A nanobody against the ribonuclease P protein of Ahrensia

The surface this nanobody covers on the ribonuclease P protein component from Ahrensia is made of a stretch of helix, the strand beside it and two loops. Hydrophobic side chains lie along the helix and strand, while the loops offer both positive and negative charges. All structures and binding effects described here come from computed models of the complex, and none has been measured.

Target sequence: MMRKRAEFLSARNGVRATAKALRCEAQIVGENRDHPRIGFTVTKKNGNAVKRNRIKRRMRAAIQSAKNLKMRDGNNYVFIAKPNALTVPFVTLQSDIADLIRKSHKRLDVRPAAHNAKPDV

Starting binder: QVQLVESGGGSVQAGGSLRLSCAASGSTSSIYRMGWYRQAPGKQRELVAAIWKDGDTDYADFVKGRFTISRDNAKNTVYLQMNSLKPEDTAVYYCKANTLIVDDEIRNPAYWGQGTQVTVSS

Modelled complex:
Amino acid sequence: MMRKRAEFLSARNGVRATAKALRCEAQIVGENRDHPRIGFTVTKKNGNAVKRNRIKRRMRAAIQSAKNLKMRDGNNYVFIAKPNALTVPFVTLQSDIADLIRKSHKRLDVRPAAHNAKPDV
Amino acid sequence: QVQLVESGGGSVQAGGSLRLSCAASGSTSSIYRMGWYRQAPGKQRELVAAIWKDGDTDYADFVKGRFTISRDNAKNTVYLQMNSLKPEDTAVYYCKANTLIVDDEIRNPAYWGQGTQVTVSS
């Protein structure tokens, strides 16, 4: 369960990736955890409360149904809706999540002096 | 909740084989990854092998093709076939399941089995 938003906003220890309808901020937090931490962010730029709640429901359904969640233990992943997340096809949200995880790992793996920079495969 | 029951551990001579089993029960549809970890005395627990919901697998470098992870979805059971065993493989082997349930919030706890001892003699 996600309790601290600040864990997901540290740019010094993380990377950013972008896809069609979502963005992701990912970081290595520690090798002692036995599960990833996952969060969703839908800001007021995406509309009123009704629209934001619909985007959240779509994102939750997309991650629940995705078949290739290759998340690493010890990492945090925050998925951030872009304005078009309300209207894109559902399969786009599913593919975006998988793509963002893959892109984030590529960027984390090429960082030279990252804290605990050993990739978890 | 998920419960994991390991079996198949024991003692063998170097070069021998063992097959570990991990049966999952409870909310098993929420499992997206299962894996085997091991811990020798005085060492940290380390990944041995993992299998994802889509069937992809990962192996630690020290496995070097000697172990194979597999899954029987009908039985919610994951296996670790261990061949060409070495004394360095002596450890307690643990099954782990990573879950993901997404409703009003994201819940993704990991669950662990009780461990099964593997002992490889010279």
């Amino acid at each position: 369960m996600m309790r601290k938003r600040a864990e997901f906003l540290s740019a010094r220890n993380g990377v950013r990736a972008t896809a069609k309808a979502l963005r992701c901020e990912a970081q290595i937090v520690g090798e002692n955890r036995d599960h990833p931490r996952i969060g969703f962010t839908v800001t007021k730029k995406n509309g009123n409360a009704v629209k934001r709640n619909r985007i959240k429901r779509r994102m939750r359904a997309a991650i629940q149904s995705a078949k290739n969640l290759k998340m690493r233990d010890g990492n945090n992943y925050v998925f951030i809706a872009k304005p078009n997340a309300l209207t894109v096809p559902f399969v786009t949200l599913q593919s975006d999540i998988a793509d963002l995880i893959r892109k984030s790992h590529k960027r984390l793996d090429v960082r030279p002096a990252a804290h605990n920079a050993k990739p978890d495969v | 909740q998920v419960q994991l029951v390991e079996s198949g551990g024991g003692s063998v001579q170097a070069g021998g084989s063992l097959r570990l089993s991990c049966a999952a029960s409870g909310s098993t549809s929420s499992i997206y990854r299962m894996g085997w970890y091991r811990q020798a005395p005085g060492k940290q627990r380390e990944l041995v092998a993992a299998i994802w919901k889509d069937g992809d697998t990962d192996y630690a470098d020290f496995v070097k093709g000697r172990f194979t992870i597999s899954r029987d979805n009908a039985k919610n059971t994951v296996y670790l076939q261990m061949n060409s065993l070495k004394p360095e493989d002596t450890a307690v082997y643990y099954c782990k399941a990573n879950t993901l349930i997404v409703d009003d919030e994201i819940r993704n706890p990991a669950y662990w089995g009780q461990g099964t001892q593997v002992t490889v003699s010279s």

Residues are numbered sequentially along each chain, without an antibody numbering scheme. At the start, the binder's CDR3 lays V102 against target helix residues R60, I63 and Q64, and I106 against target strand residues I38 and F40. In the target's loops, D73 forms salt bridges with binder R33 and K96, D34 is held by binder K96, N98, A110 and W112, and K70 meets W52, D54 and D56 of CDR2. Each step makes substitutions in the baseline, the best design so far, and is judged against it.

The first step is D54E+V102D. Once this variant is adopted, the binder is predicted to bind the target far more loosely. In the baseline, binder D54 pairs with target K70, and binder V102 packs against the helix while its backbone hydrogen-bonds to target Q64. The variant cannot be placed reliably on the target. A charge beside target I63 could be costly, and the longer glutamate could misalign the salt bridge, but the two effects cannot be separated. The pair is discarded.

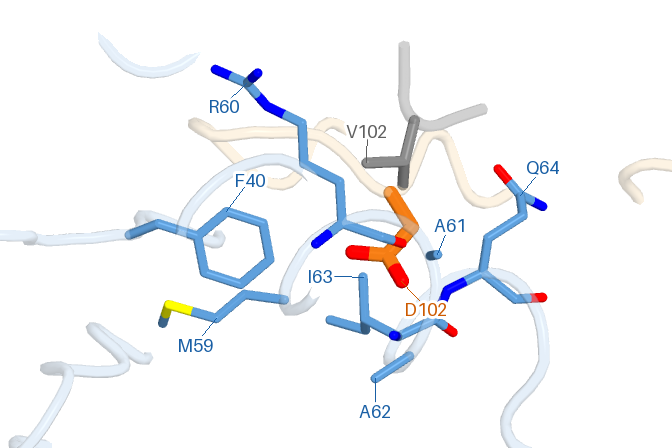
V102D laid onto the earlier design's pose near target R60, I63 and Q64, with the old side chain gray, the new one orange and target residues blue. Each close-up shows one of several predicted models, with close polar atoms joined by dashes; some don't hold up in repeat predictions, and the text doesn't count them.

Next is L100H, which may render the binder far less potent at binding the target. This CDR3 leucine only grazes target I38, I63, Q64 and L69, yet histidine leaves the model without a convincing pose. A polar ring probably suits these mostly hydrophobic surroundings poorly, so leucine stays.

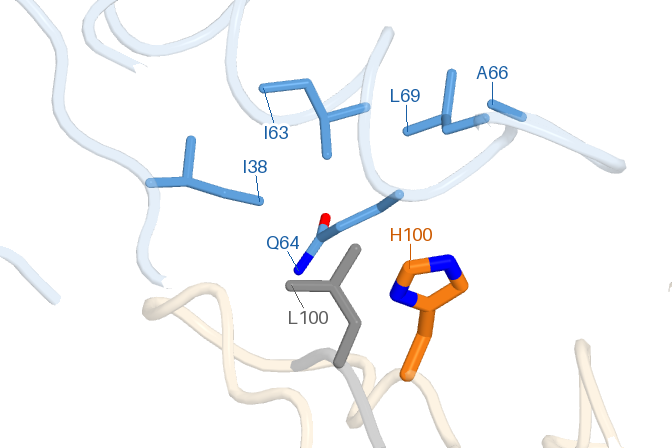
L100H beside target I38, I63, Q64 and L69.

For the P109Y variant, predicted affinity rises relative to the baseline. The proline, in CDR3, has no steady contact, and the tyrosine merely brushes target H35. More happens next door, where binder N108 gives up its hydrogen bond to the backbone of target P36 and packs against H35 and P36. Binder V102 also loses its packing with target I63, and binder D104 its backbone bond to target R60. Proline restricts the backbone, so removing it may let the loop settle differently. P109Y joins the baseline.

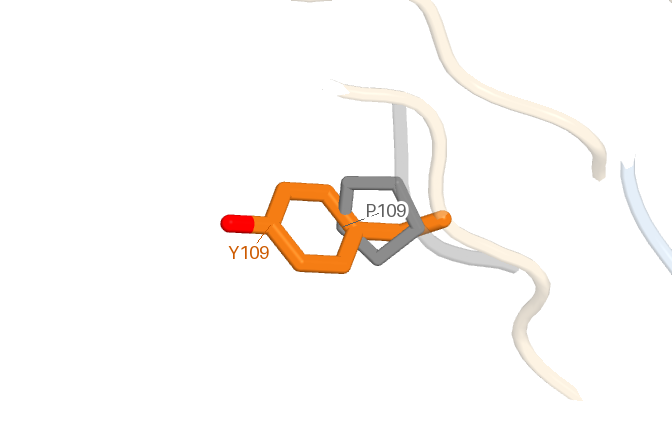
P109Y, with no target residue near enough to be drawn.

The next step tries V102T. Of the baseline and this variant, the better predicted binder is the baseline. Threonine resembles valine in shape, with a hydroxyl in place of one methyl. Where valine packs against target R60 and Q64, threonine packs against R60 and I63 and hydrogen-bonds to Q64 and the backbone of R60. Binder L100 and I106 also gain contacts, although binder N98 loses a hydrogen bond to target D73. These contacts do not readily explain the decline, a reminder that new hydrogen bonds must repay the cost of shedding water. Valine is kept.

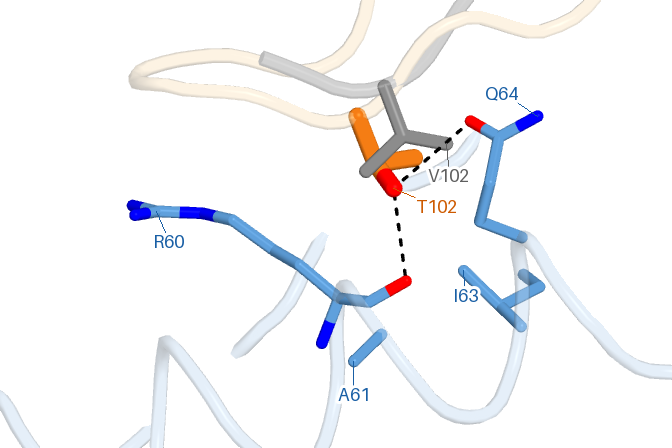
V102T against target R60, A61, I63 and Q64.

With L100S+D104Y, the binder may well bind the target far less avidly. Both original CDR3 residues make only light contact, L100 with target I38 and I63, and D104 with target R60. No dependable pose emerges for the variant. Serine removes hydrophobic bulk and tyrosine removes a negative charge near an arginine, so either could be responsible. Neither is retained.

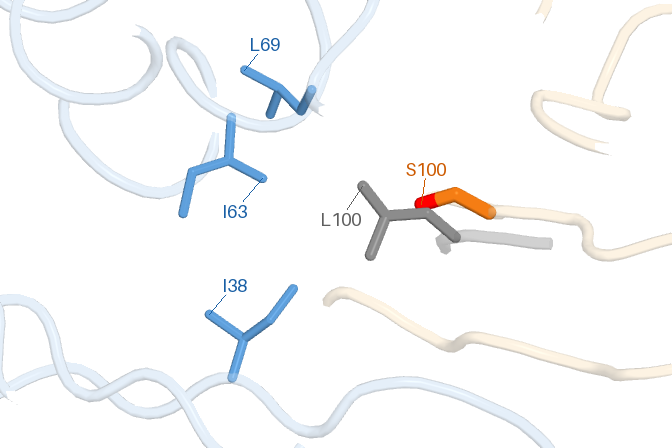
L100S near target I38, I63 and L69.

Once the D103F variant is adopted, the binder is expected to hold the target far more loosely. Binder D103 hydrogen-bonds to target R60 through its backbone, which phenylalanine could in principle do too, yet the complex no longer models convincingly. The side chain may face solvent, where a hydrophobic group could favor another shape for CDR3. The baseline stands.

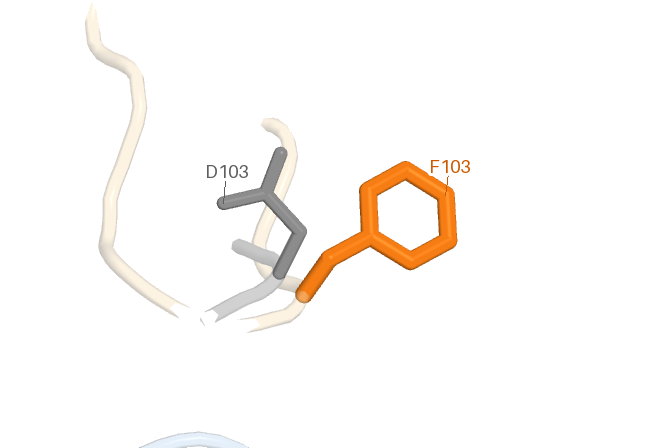
D103F, with no target residue close enough to show.

D56H+D103P may render the binder far less potent than the baseline. Binder D56 rests against target K70 and D103 makes its backbone bond to target R60, while the variant has no reliable placement. Histidine takes away an acid beside a lysine, and proline removes a backbone NH and stiffens the loop. The blame cannot be assigned to one of them, and both are dropped.

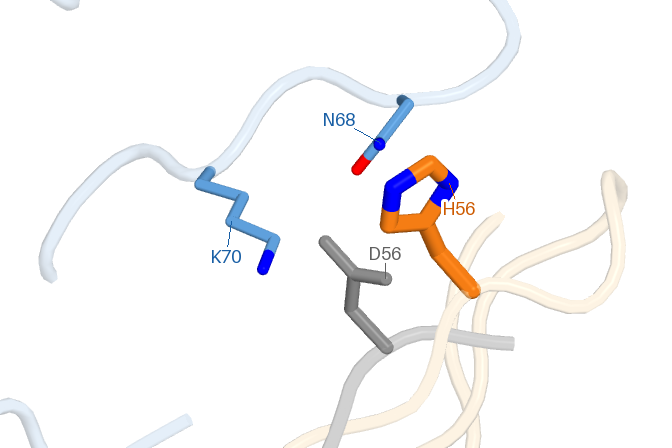
D56H near target N68 and K70.

For D56T+D103N, at the same positions, computed affinity stays about level. Threonine hydrogen-bonds to target K70 where the aspartate packed against it, and asparagine preserves the backbone bond to target R60. The binder's framework residue Y37 loses a hydrogen bond to target D73. Neither negative charge appears essential when these small polar residues stand in, but with no gain the baseline is unchanged.

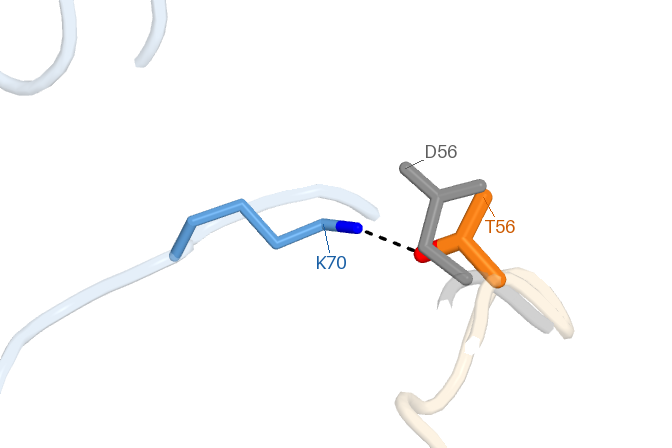
D56T beside target K70.

Then comes Y32L+K96L. Between this variant and the baseline, the predictions prefer the baseline by a wide margin. Binder Y32, in CDR1, packs against target M71. Binder K96 forms a salt bridge with target D73, and both packs against target D34 and hydrogen-bonds to its backbone. Leucine can make neither of those polar interactions, which could explain why no trustworthy pose is found, though the loss of the tyrosine may matter too. Both originals stay.

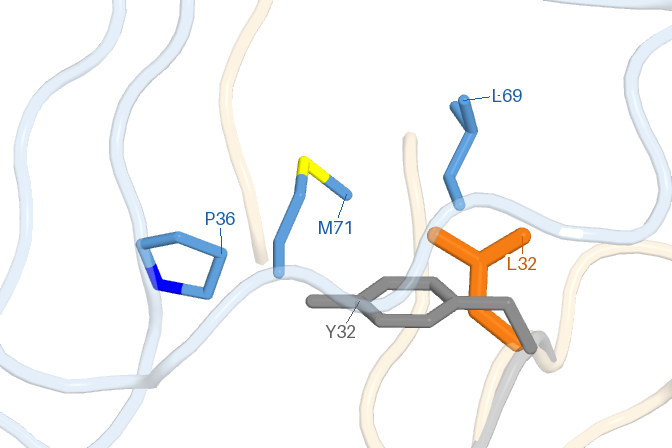
Y32L laid onto the earlier design's pose near target P36, L69 and M71.

With D103L, the binder may well bind far less avidly. The baseline's backbone bond to target R60 again gives way to an uncertain pose. Leucine behaves like phenylalanine, which points toward hydrophobicity, more than the aromatic ring, as the difficulty. It is set aside.

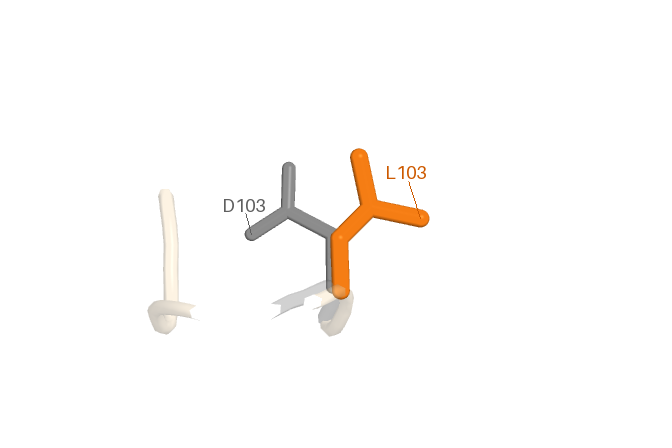
D103L, with no target residue within drawing range.

Once the Y109D variant is adopted, the binder is predicted to bind much as before. Aspartate brushes target H35 just as tyrosine does. That such different side chains serve equally suggests the earlier gain came from removing proline. Y109 remains in the baseline.

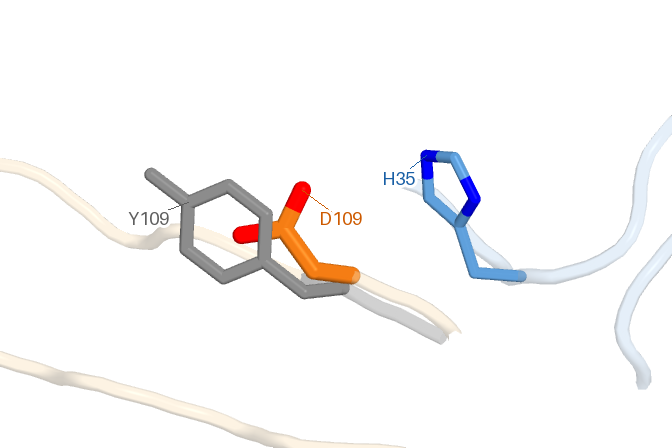
Y109D next to target H35.

D103R may leave the binder about as potent as the baseline. The backbone bond to target R60 fades to a glancing contact, and binder Y37 loses its bond to target D73. Since even a reversed charge is tolerated, position 103 seems to need polarity more than any particular charge or bond. The substitution is not taken up.

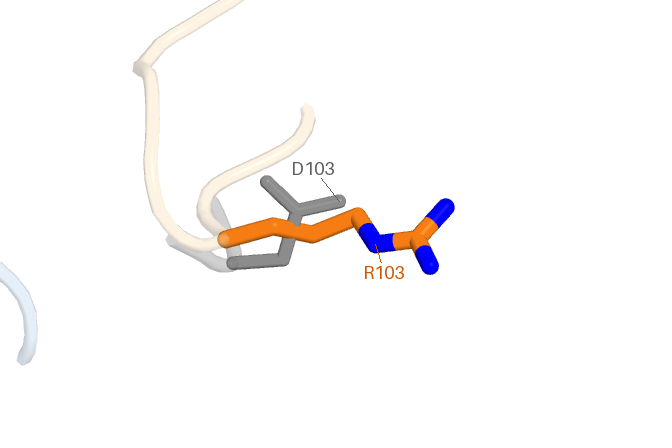
D103R, with no target residue close enough to appear.

For K53R+N108T, predicted affinity rises sharply. In CDR2, the lysine only skims target K67, whereas arginine packs against it and hydrogen-bonds to the backbone of target A66. In CDR3, threonine keeps the asparagine's packing with target H35 and P36, reaches target I38 and hydrogen-bonds to the backbone of P36. Binder Y37 loses its bond to target D73. Arginine's broad guanidinium group and threonine's combination of methyl and hydroxyl plausibly suit sites offering both packing surface and exposed backbone. The credit belongs to the pair, which enters the baseline.

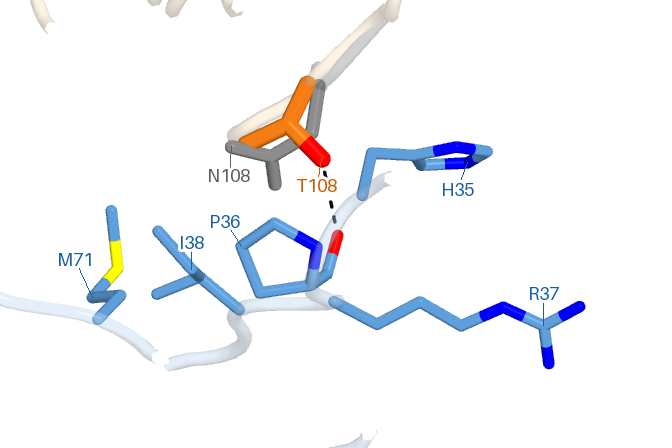
N108T among target H35, P36, R37, I38 and M71.

The following step is L100V+V102T. Of this variant and the new baseline, neither is clearly the better predicted binder. Position 100 trades packing against target I63 for a backbone bond to target Q64. T102 keeps valine's packing with target R60 and Q64 and adds hydrogen bonds to Q64. Threonine's earlier penalty is absent, so it may depend on context, but again the added bonds bring no advantage. The baseline holds.

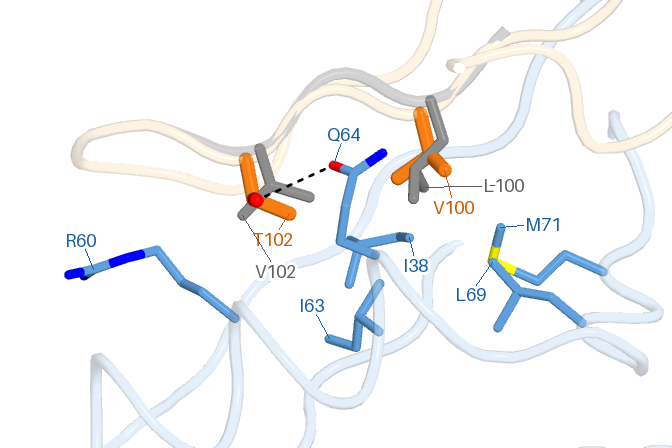
L100V+V102T near target I38, R60, I63, Q64 and L69.

With L100V alone, the binder may well bind about as before. Leucine packs against target I63, while the shorter valine lightly touches target I38, I63 and L69. Set beside the histidine result, this suggests that aliphatic character matters more here than exact length. L100 is retained.

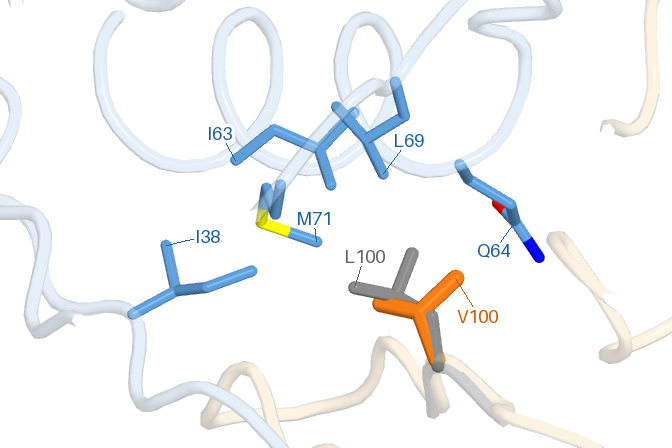
L100V beside target I38, I63, Q64 and L69.

Once M34T+I101V is adopted, modelled binding is essentially unchanged. Binder positions 34, in CDR1, and 101, in CDR3, have no steady target contact before or after, which probably explains the indifference. Neither substitution is carried forward.

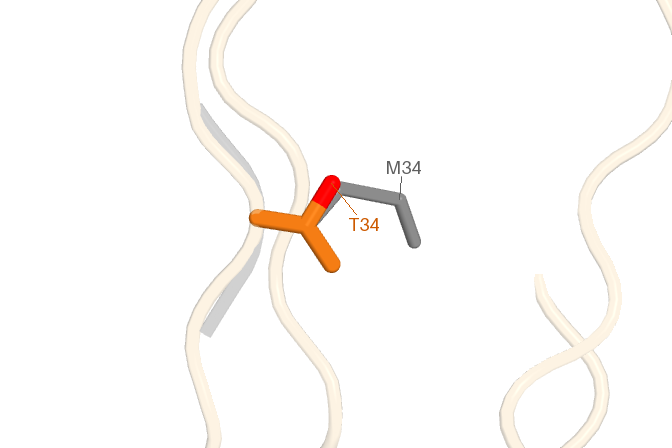
M34T, with no target residue near enough to be shown.

The best design overall is the starting binder with K53R+N108T+P109Y. It has a confidently modelled interface and is predicted to bind far better than the start.

Final binder: QVQLVESGGGSVQAGGSLRLSCAASGSTSSIYRMGWYRQAPGKQRELVAAIWRDGDTDYADFVKGRFTISRDNAKNTVYLQMNSLKPEDTAVYYCKANTLIVDDEIRTYAYWGQGTQVTVSS

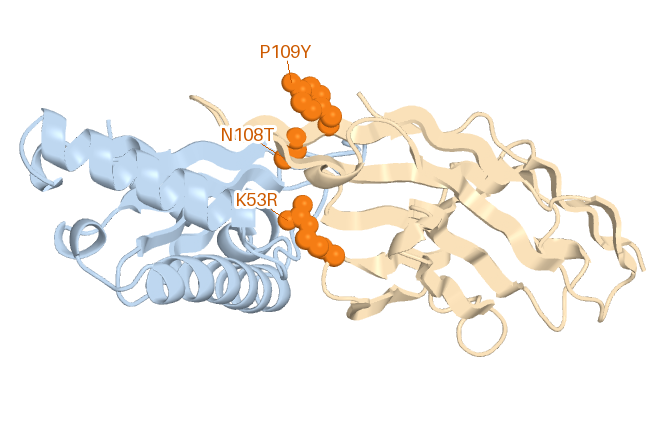
The whole final complex, with the target pale blue, the binder pale orange and side chains that differ from the start as orange spheres.

The predictions favor a binder that answers each part of this surface in kind. Target D34 and D73 are met by the basic and polar side chains of binder R33, K96, N98 and W112, though only K96 was varied, and never alone. The target loop from A66 to M71 is matched by aromatic packing from binder Y32 and W52, an arginine at 53 and an acid at 54, with aspartate or threonine at 56. Against the helix and strand, the models favor aliphatic side chains: leucine or valine at binder position 100, valine at 102 and the untested isoleucine at 106. Threonine at 108, introduced together with R53, fits the target's H35, P36 and I38.

Within the binder's CDR3, the predictions also favor a polar residue at 103 and tyrosine or aspartate over proline at 109. They argue against phenylalanine or leucine at 103 and histidine at 100, and show no benefit from threonine's extra hydrogen bonds at 102. Serine at 100, aspartate at 102, proline at 103, tyrosine at 104 and leucine at 96 also warrant caution, although each fared badly only as part of a pair.